Leucines, a valine and a proline give this mostly helical site a greasy surface, but charged and polar groups sit among them. A binder has to cover the first kind of chemistry without leaving the second short of partners. The site belongs to a cyanobacterial protein containing an MpsC domain (Na+-translocating membrane potential-generating system), and the starting design was an 81-residue minibinder that faced it with helices 2 and 3.

Target: MDTTPSTLLPTAGQIQRHLTQQFQRLYREQLNHATGKITCQLIDDKLLLVIEDSVTKPEQLLVQNGDAALAEQVRADLATALRPQIIQIAEEALDRDVVDILTDATLATGRTGIVIILSAPPDLRPAAKAAQA

Starting binder: SRDEFKKILRAVDRAIEKFKGDEHGPFLQLLLKLKDRLKKKIKNGEYDESTVEEFKEARQEFKALMKIWIKIAKKKKKKKQ

Structure prediction before any mutation:
Amino acid sequence: MDTTPSTLLPTAGQIQRHLTQQFQRLYREQLNHATGKITCQLIDDKLLLVIEDSVTKPEQLLVQNGDAALAEQVRADLATALRPQIIQIAEEALDRDVVDILTDATLATGRTGIVIILSAPPDLRPAAKAAQA
Amino acid sequence: SRDEFKKILRAVDRAIEKFKGDEHGPFLQLLLKLKDRLKKKIKNGEYDESTVEEFKEARQEFKALMKIWIKIAKKKKKKKQ
Repeated sequence: MDTTPSTLLPTAGQIQRHLTQQFQRLYREQLNHATGKITCQLIDDKLLLVIEDSVTKPEQLLVQNGDAALAEQVRADLATALRPQIIQIAEEALDRDVVDILTDATLATGRTGIVIILSAPPDLRPAAKAAQA
Repeated sequence: SRDEFKKILRAVDRAIEKFKGDEHGPFLQLLLKLKDRLKKKIKNGEYDESTVEEFKEARQEFKALMKIWIKIAKKKKKKKQ
């Protein structure tokens, strides 16, 4: 009874919603860009994100103009520039070190995928049951 | 309107001047492509409101990208020692 009770830990759903909000804020603050839906899933030591409507207007204009190679160069530079803040968001929310980040985007469909590898699975509260024993 | 297109073109030209001469390749090329698109619209007399709104929406994101590239340039100038 005097051990740290699991009720102090977040649920997976709580963490996933928090991370969605933090990544939406990152895009708004750093790129002045409102994303669409962000799907966020924590699976053991992996954090998976899919960001809809993640491609900035300058990138979209390049794609529309047929300059996909230049648009990809811009995308890659932006991903590199945002990486430290992506790491900070994940480490602060999950209380784990980030070991690796894999990121790519499909400019034609406006979607970004991010896989973040953690040093260990985060501590989470188990799903609550309706009745107590 | 024609006046709004010319105002946007002048802003793009000012940004291009800021990045000439140094290796900000992707961003400078982005600005040059944007300038070309605007000049084609002006040549064709296409002063539609949707294009003006597209530009107004894009302007703030262009400014955000410019700040990122300036930070990249500062890191590249950070020499050893």

Nothing was measured in a lab: every structure and outcome here was computed. Each candidate was built from and compared with the template, meaning the best design so far. Mutations always refer to the binder.

## Candidate 1: L30Y and R37F

On helix 2, L30 rested against target P58 and L62, while R37 hydrogen-bonded to target Q64. Under L30Y and R37F, predicted affinity moved downward. The tyrosine kept leucine's partners, but the phenylalanine only grazed target N65. Either the lost hydrogen bond or the added bulk could have been responsible.

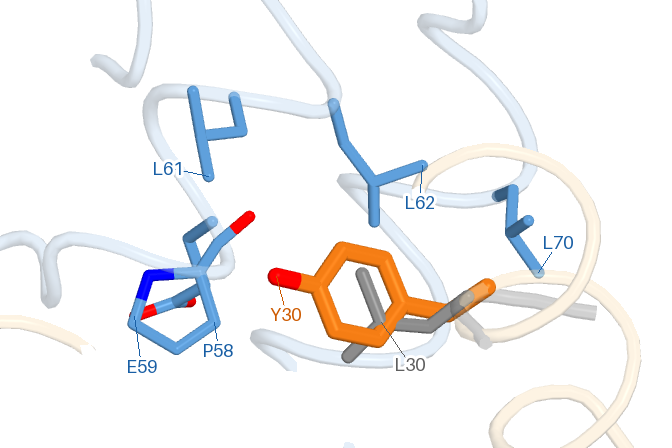
L30Y beside target P58 and L62, with the old side chain gray, the new one orange and target residues blue. Only one of the repeated predictions is pictured each time, with dashes for its possible hydrogen bonds; some don't hold up in repeat predictions, and the text doesn't count them.

## Candidate 2: K33E, I68V and W69H

K33 on helix 2 touched target L62 and formed a salt bridge with D67. On helix 3, I68 met target L78, and W69 covered target V74, D77 and L78. The three substitutions sharply reduced predicted affinity, leaving no reliable binding arrangement. Placing glutamate near an aspartate plausibly contributed.

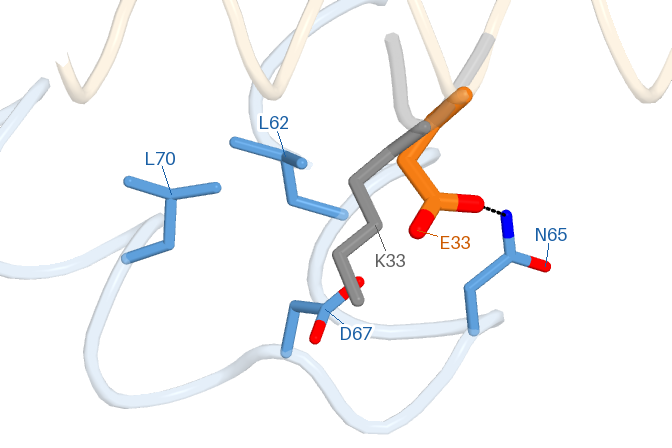
K33E near target L62, N65 and D67.

## Candidate 3: Q29R and W69M

Q29 on helix 2 lay against target L70, and W69 against target V74, D77 and L78. The Q29R/W69M variant's affinity was estimated to be close to the template's, so it was not adopted. Arginine added a hydrogen bond to target Q73, methionine gave up target V74, and binder R37 lost its hydrogen bond. Gains and losses may have cancelled.

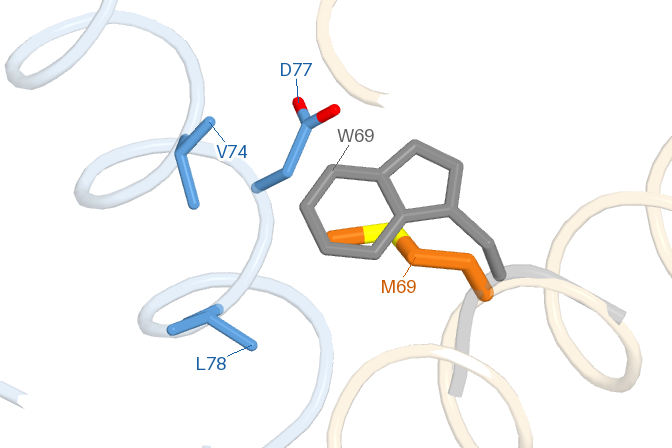
W69M beside target V74, D77 and L78.

## Candidate 4: L30N and E61L

L30 contacted target P58 and L62. E61 on helix 3 nestled among target N32, H33, T56, K57 and P58, hydrogen-bonding to H33 and the K57 backbone. With L30N and E61L, expected affinity sank far below the template's. The binder could not be placed with confidence, perhaps because a greasy contact had turned polar and a polar one greasy.

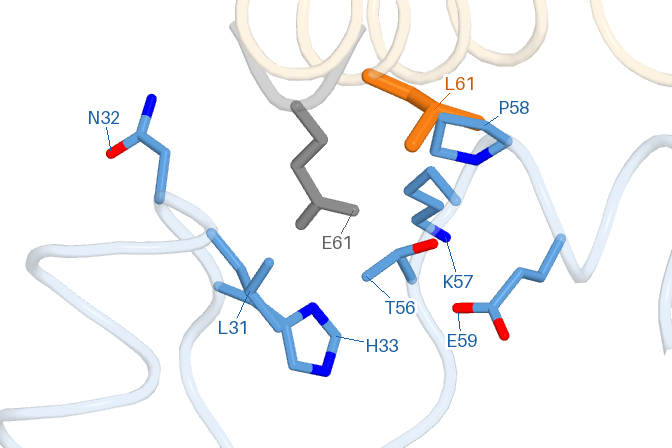
E61L laid onto the earlier design's pose, near target H33, T56 and K57.

## Candidate 5: L30A and A58G

L30 leaned on target P58 and L62, while A58 on helix 3 skimmed target K57, P58 and L61. Under L30A and A58G, computed affinity moved steeply downward. Both A30 and binder E61 lost their hold on target P58, and G58 merely brushed target K57. Thinner packing and glycine's tendency to loosen helices were both plausible causes.

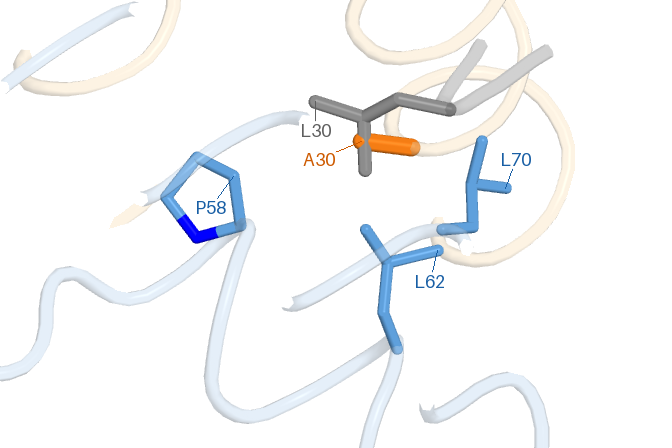
L30A with target P58, L62 and L70.

## Candidate 6: E61Q

E61Q removed the charge from the residue bonded to target H33 and the K57 backbone. The substitution reduced predicted affinity. Glutamine kept both hydrogen bonds and added one to the backbone of target N32, though it no longer packed against K57. This suggested that the negative charge itself helped, perhaps through the nearby lysine.

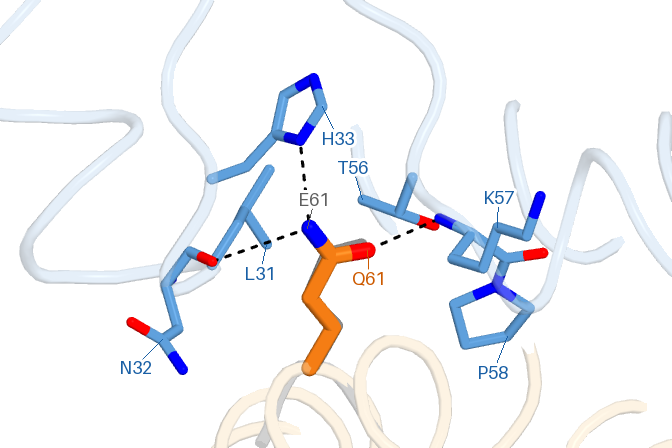
E61Q among target N32, H33 and K57.

## Candidate 7: Q60N and L65V

On helix 3, Q60 hardly reached target N32, whereas L65 sat against target P58 and L78. The Q60N/L65V variant's affinity was estimated to be far lower than the template's, and no dependable pose emerged. Valine's shorter reach was a likely culprit, although neither mutation was tested alone.

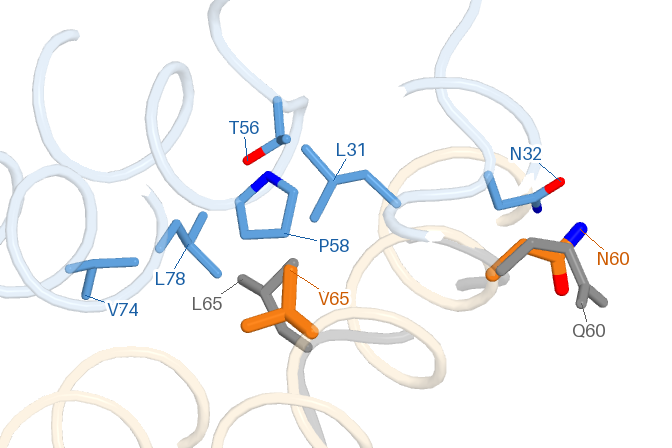
L65V and Q60N near target N32, P58 and L78.

## Candidate 8: E61T, L65G and W69M

Along helix 3, E61 bonded to target H33 and K57, L65 spanned target P58 and L78, and W69 covered target V74, D77 and L78. With all three replaced, expected affinity fell far below the template's. The complex was too uncertain to interpret, but shortening neighboring contact residues probably removed too much support.

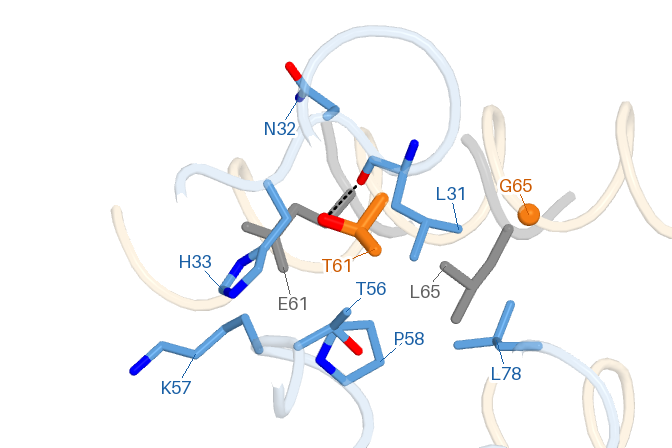
E61T and L65G near target H33, P58 and L78.

## Candidate 9: E61P

Proline replaced the glutamate that hydrogen-bonded to target H33 and K57. Under E61P, modelled affinity moved downward. Proline touched target N32 and P58 but made neither bond, a likely cost alongside possible strain in helix 3.

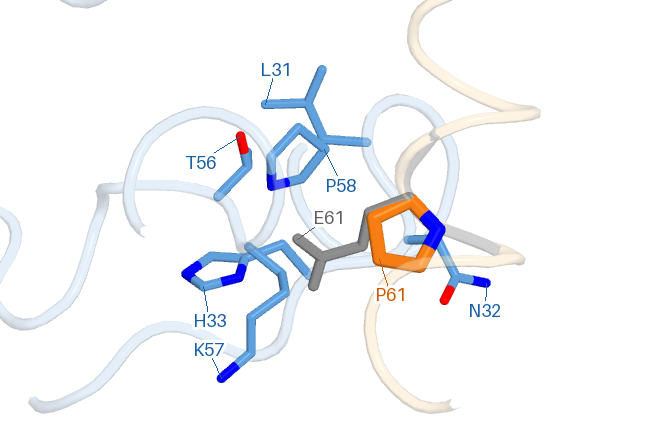
E61P beside target N32, H33 and P58.

## Candidate 10: W69M

This time only W69, lying across target V74, D77 and L78, was changed. The W69M substitution enhanced predicted affinity and entered the template. Methionine retained target D77 and L78, and binder L65 gained target T56, while helix 2 lost some contacts, including R37's hydrogen bond. A flexible side chain may have let helix 3 settle better. By comparison, Q29R appeared to have offset this benefit in candidate 3.

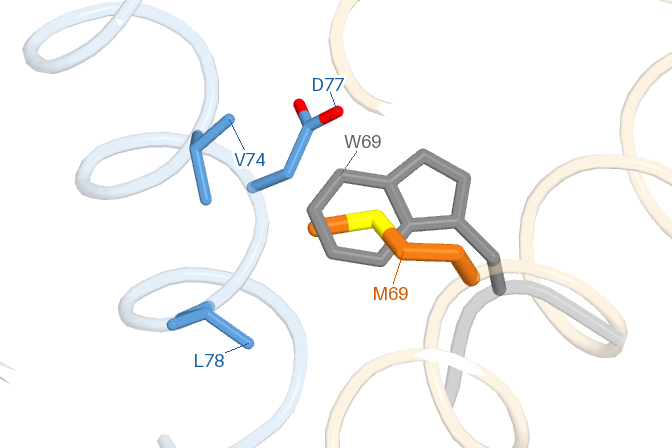
W69M with target V74, D77 and L78.

## Candidate 11: Q29L, F62D and L65V

Q29 touched target L70, F62 on helix 3 met target P58 and L61, and L65 reached target T56, P58 and L78. The triple variant's affinity was estimated to be far lower than the template's, with no trustworthy pose. A charge facing hydrophobic residues and a shortened side chain at binder position 65 were both suspects.

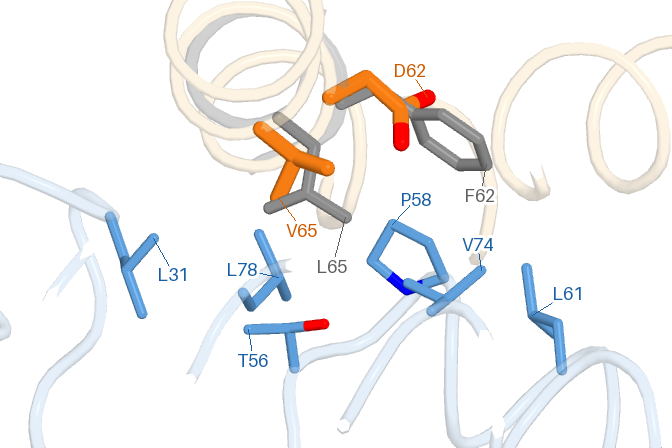
L65V and F62D near target P58, L61 and L78.

## Candidate 12: R37I

In this template, R37 made only glancing contact with target L61 and N65. The R37I variant's expected affinity sank below the template's. Isoleucine settled against target N65, but other contacts disappeared, including binder F62's with target L61, which may have outweighed the local gain.

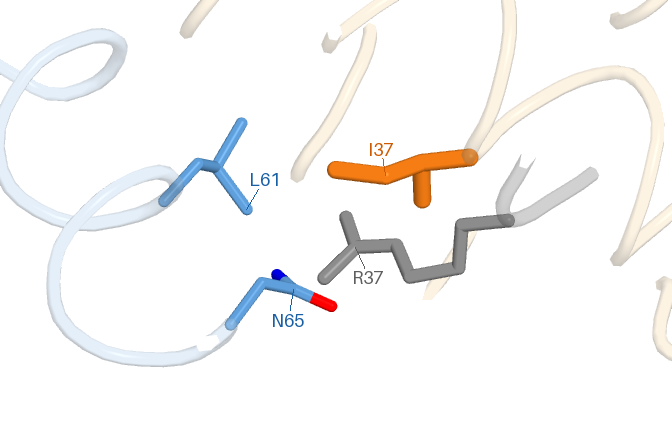
R37I beside target L61 and N65.

## Candidate 13: A58V

The small A58 now rested on target K57. Under A58V, predicted affinity dropped steeply. Valine reached target P58 and L61 as well, while binder E54 lost target L61 and binder Q60 lost target N32. The branched side chain may have wedged into a tight spot and shifted the binder.

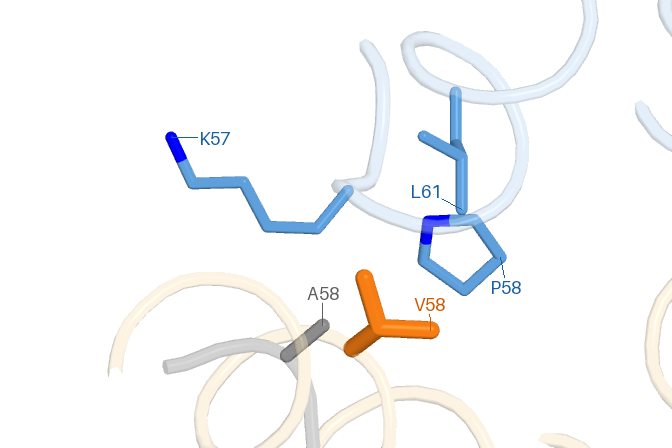
A58V with target K57, P58 and L61.

## Candidate 14: R37I and L65M

R37 skimmed target L61 and N65, and L65 contacted target T56, P58 and L78. Together, R37I and L65M enhanced predicted affinity, and both were carried forward. Isoleucine met target N65, while methionine kept leucine's partners. Because R37I alone had hurt, L65M was the likely source of the gain, perhaps because its longer, pliable chain fitted the same surface better.

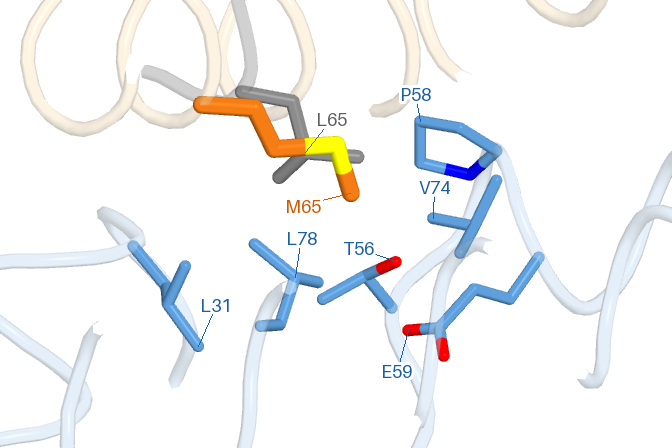
L65M among target T56, P58 and L78.

## Candidate 15: I37Q, Q60H and I68V

Here I37 touched target N65, Q60 hydrogen-bonded to target N32, and I68 lay against target Q30 and L31. The triple variant's affinity was estimated to be higher, making it the new template. Q37 packed against target L61 and N65 and hydrogen-bonded to the L61 backbone. H60 only grazed target N32, and V68 retained target Q30. The new backbone bond offered a plausible explanation, but no mutation was isolated.

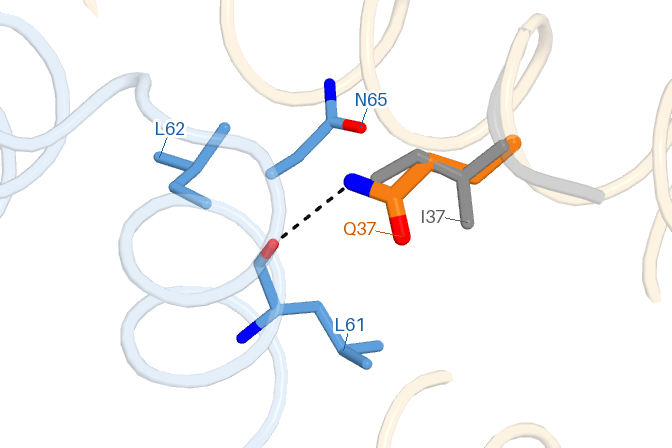
I37Q beside target L61, L62 and N65.

## Candidate 16: L30F

L30 now sat among target P58, L62 and V74. The L30F variant's expected affinity sank far below the template's. Phenylalanine touched the same residues, so the contacts did not explain the loss. Its rigid ring may have suited the space poorly.

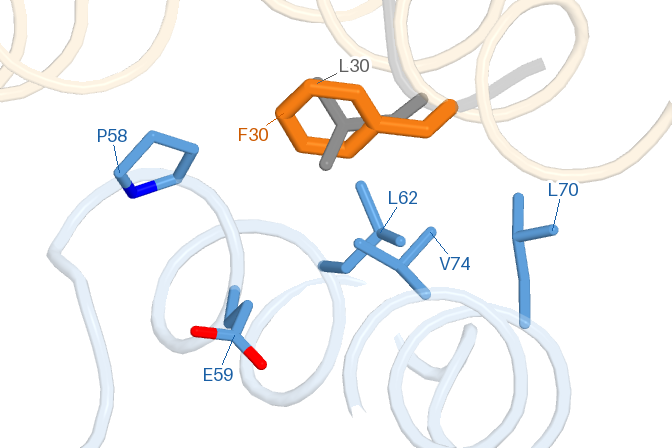
L30F among target P58, L62 and V74.

## Candidate 17: P26T, L30F and K63L

P26 on helix 2 contacted target Q73, V74 and D77, L30 met target P58, L62 and V74, and K63 on helix 3 had no consistent partner. Under the three mutations, computed affinity moved sharply downward. T26 lost target D77, F30 kept leucine's neighbors, and L63 remained unengaged. L30F could have accounted for the drop, leaving the other effects unknown.

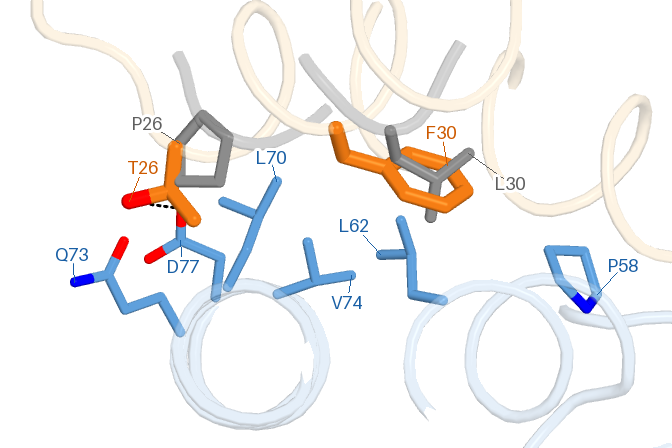
L30F and P26T near target P58, L62, V74 and D77.

## What the predictions favored

Candidate 15 was the best design, with predicted affinity far above the start. It carried R37Q, Q60H, L65M, I68V and W69M.

Final binder: SRDEFKKILRAVDRAIEKFKGDEHGPFLQLLLKLKDQLKKKIKNGEYDESTVEEFKEARHEFKAMMKVMIKIAKKKKKKKQ

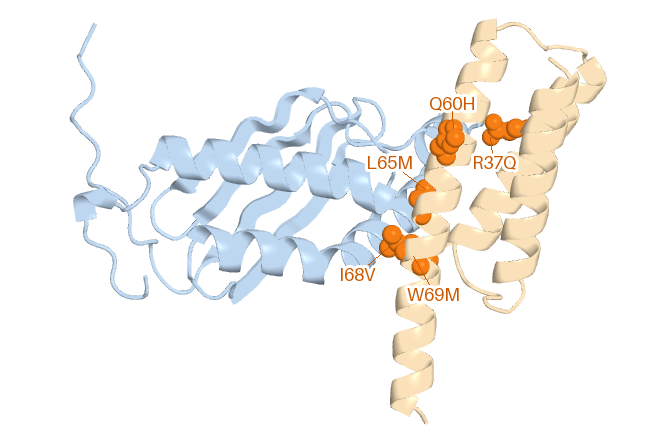
The final complex, with the target pale blue, the binder pale orange and side chains that differ from the start as orange spheres.

The predictions favored a closely fitted hydrophobic core around target P58, L62 and L78. On the binder, that meant leucine at 30, a small alanine at 58, and flexible methionines at 65 and 69. Around this core, they favored glutamate at binder position 61, bonded to target H33 and the K57 backbone. The best design also paired K33 with target D67 and Q37 with the backbone of target L61, although neither pairing was tested alone.

The predictions argued against aromatic rings at binder position 30, added bulk at 58, and loss of the charge at 61. Less directly, combined mutations warned against shortening 30 or 65 and placing acids at 33 or 62. Shape and chemical match appeared to matter more than how many target residues a side chain touched.